# Reading a minibinder interface on the chaperone Skp

Skp is a bacterial chaperone that shelters unfolded outer membrane proteins in the periplasm. The site considered here is mostly helical, running along target residues 35–56 and 106–125. It mixes hydrophobic side chains such as F38, L114 and L121 with charged ones such as R48, D111 and K125.

Target sequence: MSKVKTVFITTLFFFFSVASLYAEDVVKIGIVDLQKIFEESSAGKLVRSEINKKGKEMEADLKSKGGEIEELKKKLEREAAVMSREQRETKEREIEIKILDIKRLKGRYNDELLKLQNTKLESMKKDIFDVVQDMGKKGGYLLIIEKLGVLYSPNTIDVTEELIKQYNDRFAKQ

The starting minibinder had 64 residues and faced Skp with its first and third helices.

Starting sequence: SSKIFLYYEELHQLLQELKQGGDPDVLEQRLENLLKKVKELGPSDEVDIMISQIEDVMERVRSQ

All structures and outcomes here come from computational prediction, so real binding may differ. Each design was compared with the baseline, the best design up to that point. Swaps always refer to binder residues.

## 1. E9→Y

In the binder's first helix, E9 lay against Skp's L121 and formed a salt bridge with K125, close to the like-charged E122. With tyrosine there, predicted affinity was lower. The ring kept the L121 contact, but losing the bridge probably cost more than removing the repulsion gained.

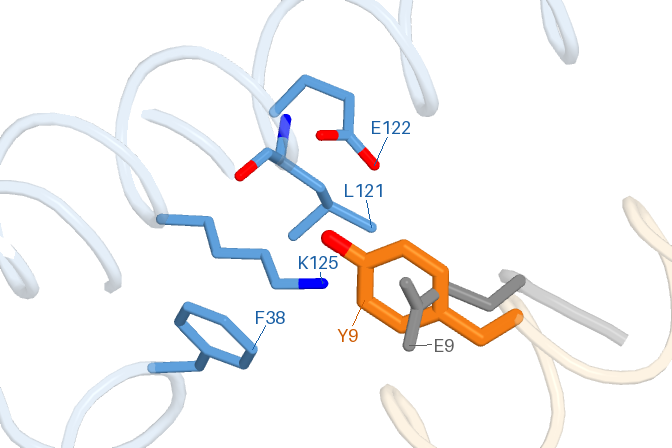
E9→Y near Skp's F38, L121, E122 and K125, with the old side chain gray, the new one orange and target residues blue. Dashes in these pictures mark polar contacts in a single prediction; the description keeps to bonds found in a majority of the models.

## 2. E59→L

E59, in the third helix, made a salt bridge with the target's K103. The swap was predicted to be harmless. Leucine found no lasting partner, suggesting that this bridge contributed little.

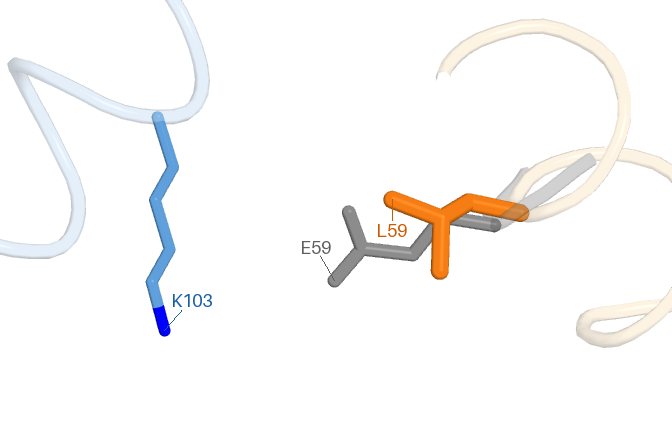
E59→L beside Skp's K103.

## 3. Y8→F, D45→K, E59→K

First-helix Y8 rested on Skp's Q117, while third-helix D45 and E59 paired with its K56 and K103. Together, the swaps were predicted to be severely damaging. The model could not place the binder reliably. Pointing lysines at target lysines is a plausible cause, though no swap can be blamed individually.

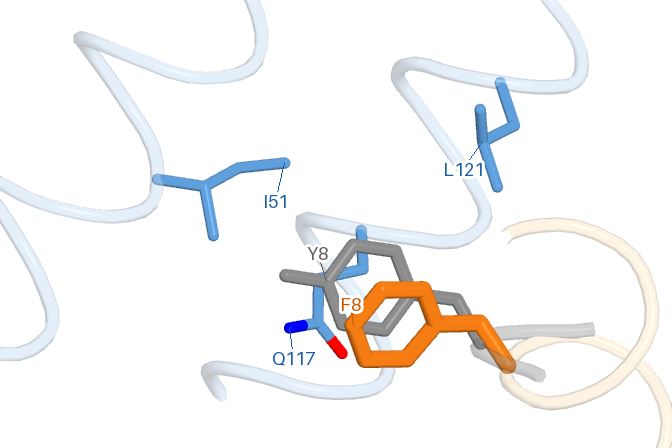
Y8→F with Skp's I51, Q117 and L121.

## 4. Y8→M

This design changed only Y8, the ring lying against the target's Q117. Methionine came out ahead in the prediction and joined the baseline. It kept Q117 and reached Skp's I51, while the binder's F5 picked up G44 and V47, and its Q53 left N110. A slim, flexible side chain may have let the first helix settle more snugly.

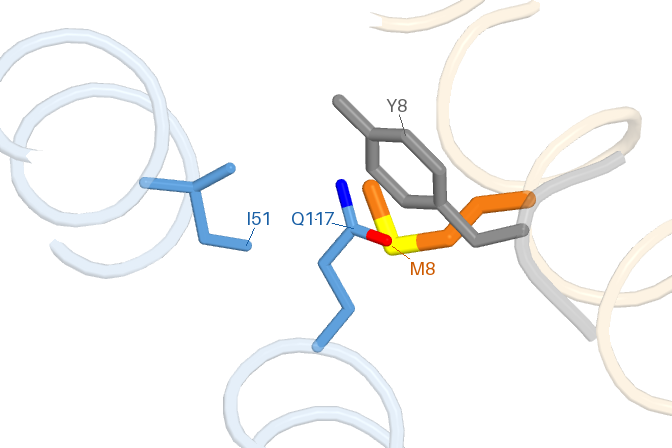
Y8→M beside Skp's I51 and Q117.

## 5. I49→W

I49, in the third helix, sat against Skp's G55. Predicted affinity was far lower with tryptophan, and no dependable binding arrangement emerged. Glycine allows a neighboring helix to approach closely, so there was probably too little room for the large ring.

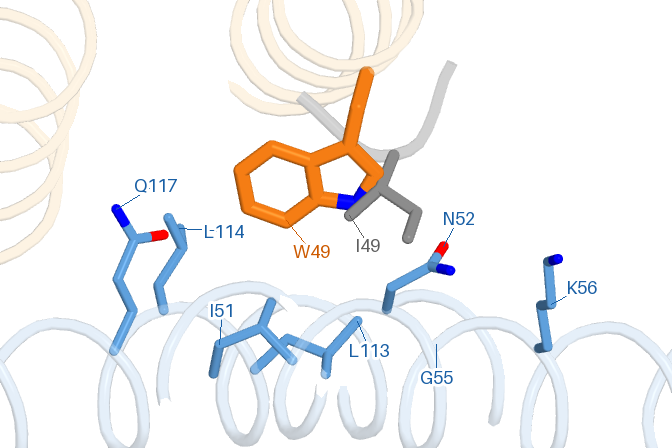
I49→W among Skp's I51, N52, G55, K56, L113, L114 and Q117.

## 6. S2→R

S2, in the binder's opening loop, only grazed the target's Q35, E39 and R48. Arginine was predicted to be harmful. It merely brushed E39, forming no salt bridge, and these faint contacts leave the decline unexplained.

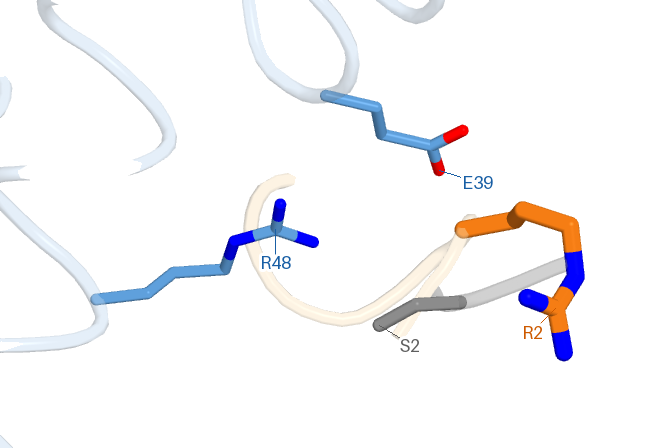
S2→R near Skp's E39 and R48.

## 7. F5→I

First-helix F5 nestled among Skp's F38, E39, G44, V47, R48, L121 and M124. The isoleucine design came out far behind in the prediction. The new residue touched only Q35, F38 and L121, and the binder's M8 lost the target's I51. A shorter, branched side chain apparently could not fill the space occupied by the flat ring.

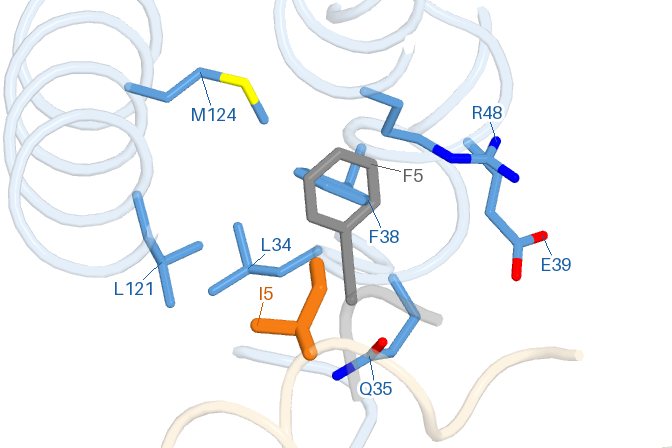
F5→I among Skp's L34, Q35, F38, E39, R48, L121 and M124.

## 8. F5→L, E46→A, Q53→D

F5 occupied the patch around Skp's F38. In the third helix, E46 paired with the target's R48, and Q53 touched L114 and hydrogen-bonded to Q117. The combination was predicted to be very harmful, leaving the binder's position uncertain. Removing the ring, a salt bridge and a hydrogen bond together may have left too little to anchor it.

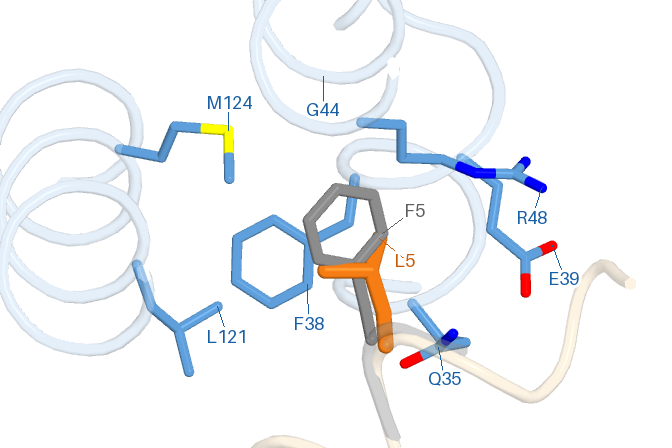
F5→L, laid onto the earlier design's pose, near Skp's Q35, F38, E39, G44, R48, L121 and M124.

## 9. E9→S, E46→W, V57→I

E9 and E46 formed salt bridges with Skp's K125 and R48, while third-helix V57 skimmed L114. Predicted affinity was much lower. W46 lay against the target's R48, I51 and Q117, but S9 hardly reached L121 and I57 had no stable contact. The binder's F5 also lost E39, G44 and V47. The new packing seemingly could not make up for the missing charge pairs and the looser fit of F5.

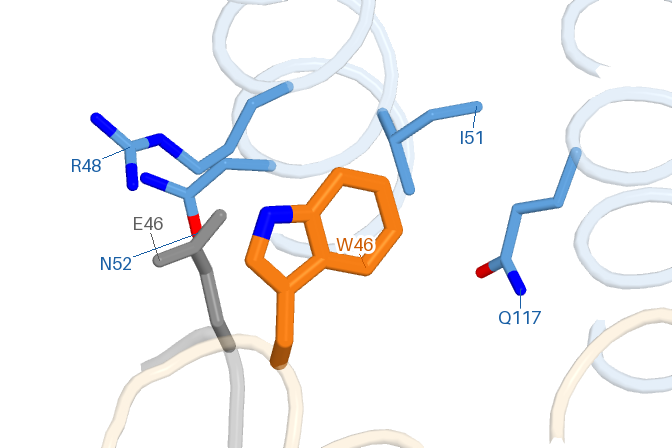
E46→W with Skp's R48, I51, N52 and Q117.

## 10. H12→Y, D56→N, V57→L

First-helix H12 hydrogen-bonded to Skp's N118. In the third helix, D56 touched the target's N110 near the like-charged D111, and V57 grazed L114. This set was predicted to be advantageous, and all three swaps entered the baseline.

Y12 spread across Skp's L114, K115 and N118, N56 hydrogen-bonded to N110, and L57 remained peripheral. The binder's L15 and K19 gained packing and a salt bridge, respectively, with D111, although F5 lost G44, V47 and R48. Broader packing and relief of charge repulsion are both reasonable explanations, but their shares cannot be separated.

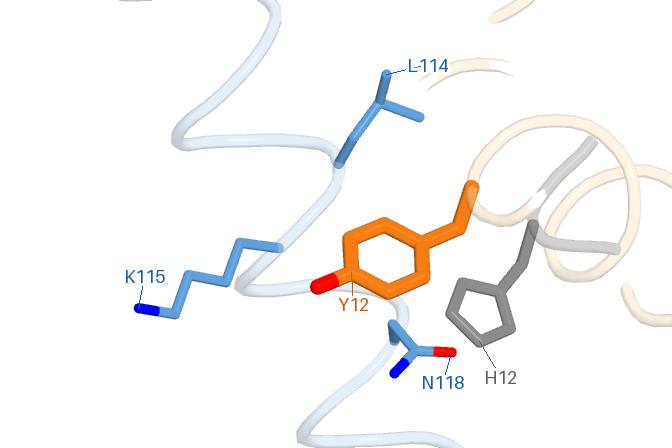
H12→Y against Skp's L114, K115 and N118.

## 11. L11→T, L14→I, D48→Y

L11 leaned on the target's L114, whereas L14, also in the first helix, and third-helix D48 had no consistent contact. The swaps were predicted to be tolerated, leaving the baseline unchanged. T11 still reached L114, and the other two stayed off the interface, which may explain the indifference.

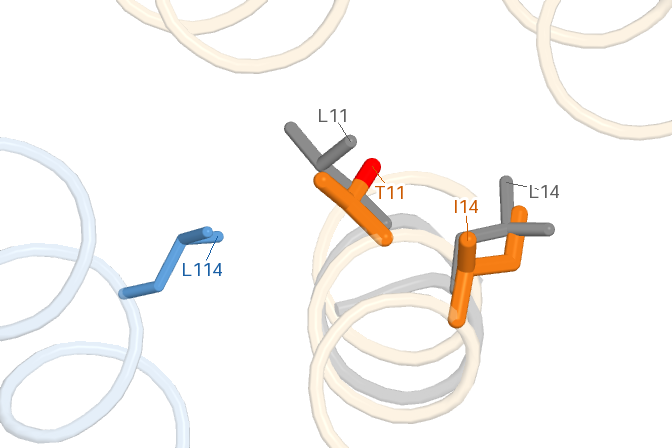
L11→T and L14→I, shown with Skp's L114.

## 12. S63→E

S63, at the end of the third helix, had no regular partner on Skp. Predicted affinity was about the same with glutamate, so the swap was not kept. Both E63 and the binder's E59 now paired with the target's K103. Charge pairs at this edge may be too exposed to water to add much.

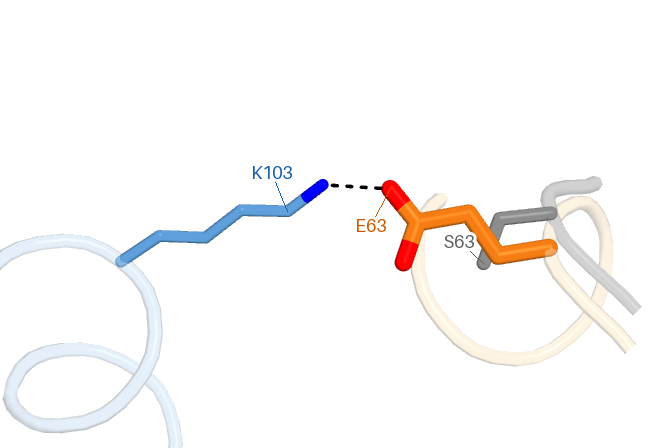
S63→E beside Skp's K103.

## 13. E46→S, I49→W, S52→K

Along the third helix, E46 paired with Skp's R48 and hydrogen-bonded to N52, I49 also touched N52, and S52 was unengaged. The prediction put this design far behind. The binder shifted, with S46 hydrogen-bonding to the target's E39, W49 meeting I51, L114 and Q117, and K52 pairing with Skp's own E59. The binder's D45 lost its bridge to K56. As in design 5, the tryptophan may not have fitted the original arrangement.

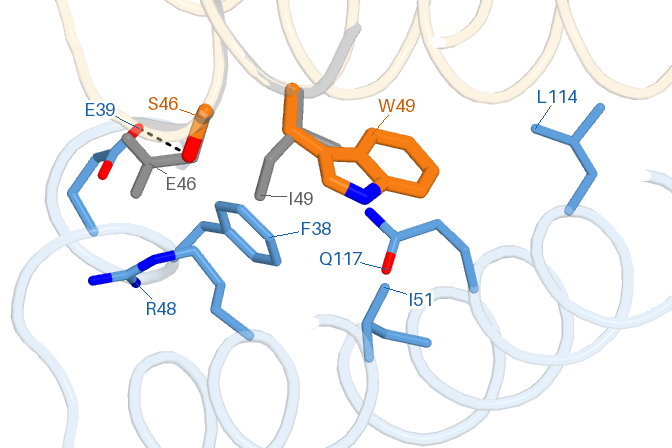
I49→W and E46→S, with the old binder laid onto the new pose, near Skp's F38, E39, R48, I51, L114 and Q117.

## 14. F5→M, E9→Y, E46→A

F5 contacted Skp's Q35, F38, E39 and L121, E9 paired with K125, and E46 held R48 and N52. These swaps were predicted to be strongly damaging. M5 still reached the target's F38 and L121, and Y9 hydrogen-bonded to E122, but A46 made no lasting contact. Giving up the ring at position 5 along with the salt bridges probably outweighed the gains.

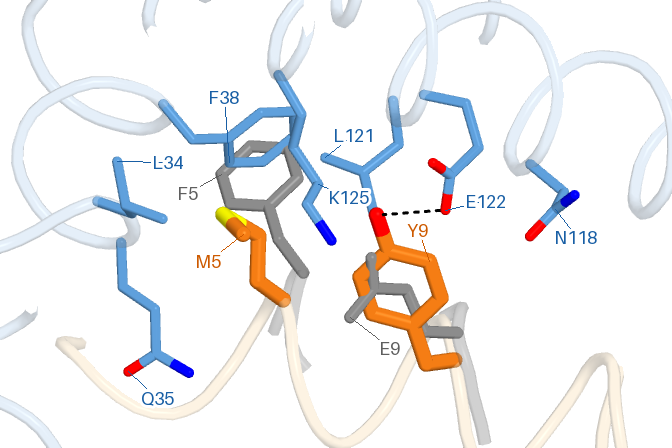
F5→M and E9→Y among Skp's L34, Q35, F38, N118, L121, E122 and K125.

## 15. S2→P, Y12→F, N56→F

S2 made a backbone hydrogen bond with Skp's E39, Y12 covered L114, K115 and N118, and N56 hydrogen-bonded to N110. Predicted affinity was drastically lower, and the model settled on no trustworthy complex. Proline lacks a backbone NH, and phenylalanine cannot replace asparagine's hydrogen bonding. Either could matter, as could the hydroxyl removed from Y12.

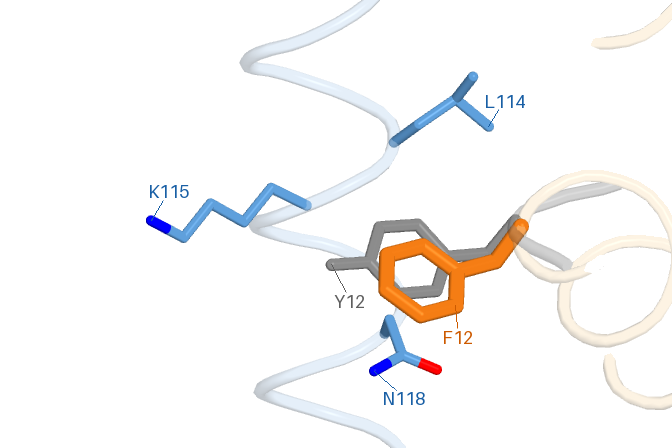
Y12→F, laid onto the earlier design's pose, with Skp's L114, K115 and N118.

## 16. E9→Y, Y12→L, K19→E

In the first helix, E9 and K19 paired with the target's K125 and D111, and Y12 lay over L114, K115 and N118. The design came out behind in the prediction. Y9 touched only Skp's L121, L12 traded K115 for Q117, and E19 lost contact. The missing salt bridges likely contributed, even though the binder's F5 regained G44, V47 and R48.

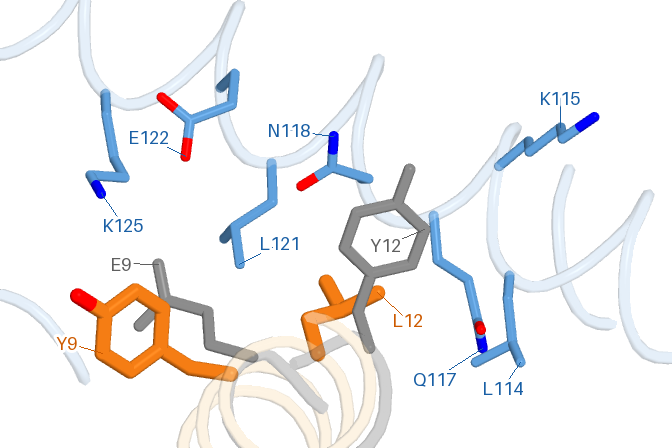
Y12→L and E9→Y near Skp's L114, K115, Q117, N118, L121, E122 and K125.

## 17. K3→Y, E46→Q, I49→K

K3, in the opening loop, brushed Skp's Q35, while E46 engaged R48 and N52, and I49 rested on N52. The trio was predicted to be harmful. Y3 reached the target's L148, but Q46 and K49 made only glancing contacts, and the binder's D45 lost K56. Neutralizing E46 and adding a lysine plausibly suited this positively charged stretch of Skp poorly.

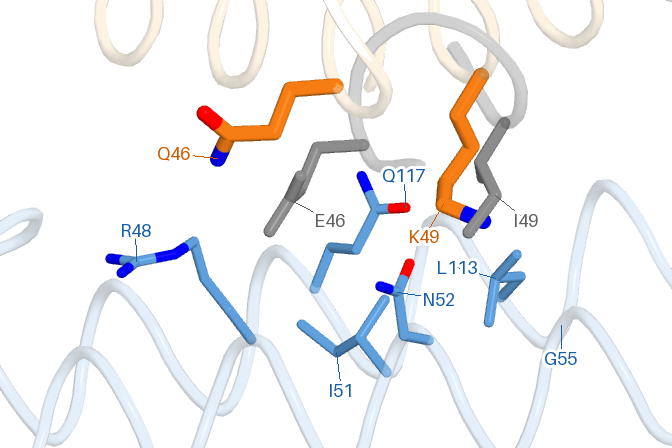
E46→Q and I49→K near Skp's R48, I51, N52, G55, L113 and Q117.

## The resulting binder

Design 10 was the best overall, carrying Y8→M, H12→Y, D56→N and V57→L. It came out far ahead of the start in the prediction, with a confidently modelled interface in which M8 now lay against Skp's L121.

Final sequence: SSKIFLYMEELYQLLQELKQGGDPDVLEQRLENLLKKVKELGPSDEVDIMISQIENLMERVRSQ

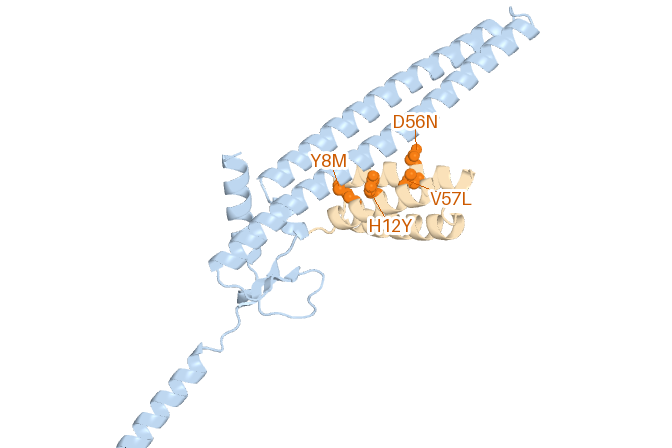
The final complex, with Skp pale blue, the binder pale orange and side chains that differ from the start as orange spheres.

## What Skp wants from a binder

On the first helix, the predictions favor phenylalanine at position 5 against Skp's F38 and L121, flexible methionine at 8, and glutamate at 9 facing K125. On the third, they favor isoleucine over bulky tryptophan at 49. Each of these preferences rests on a single swap tested alone.

Evidence from combined swaps is less certain. It favors tyrosine at 12 over the target's L114, K115 and N118, lysine at 19 facing D111, and neutral asparagine at 56 beside N110. It also favors acids at 45 and 46, opposite Skp's K56 and R48. Positions 11, 14, 48, 59 and 63 appeared forgiving of the changes tried, and salt bridges to K103 brought no evident benefit.

The predictions argue against replacing the ring at 5, crowding 49, putting arginine at 2, or trading the salt bridges at 9 and 46 for extra packing.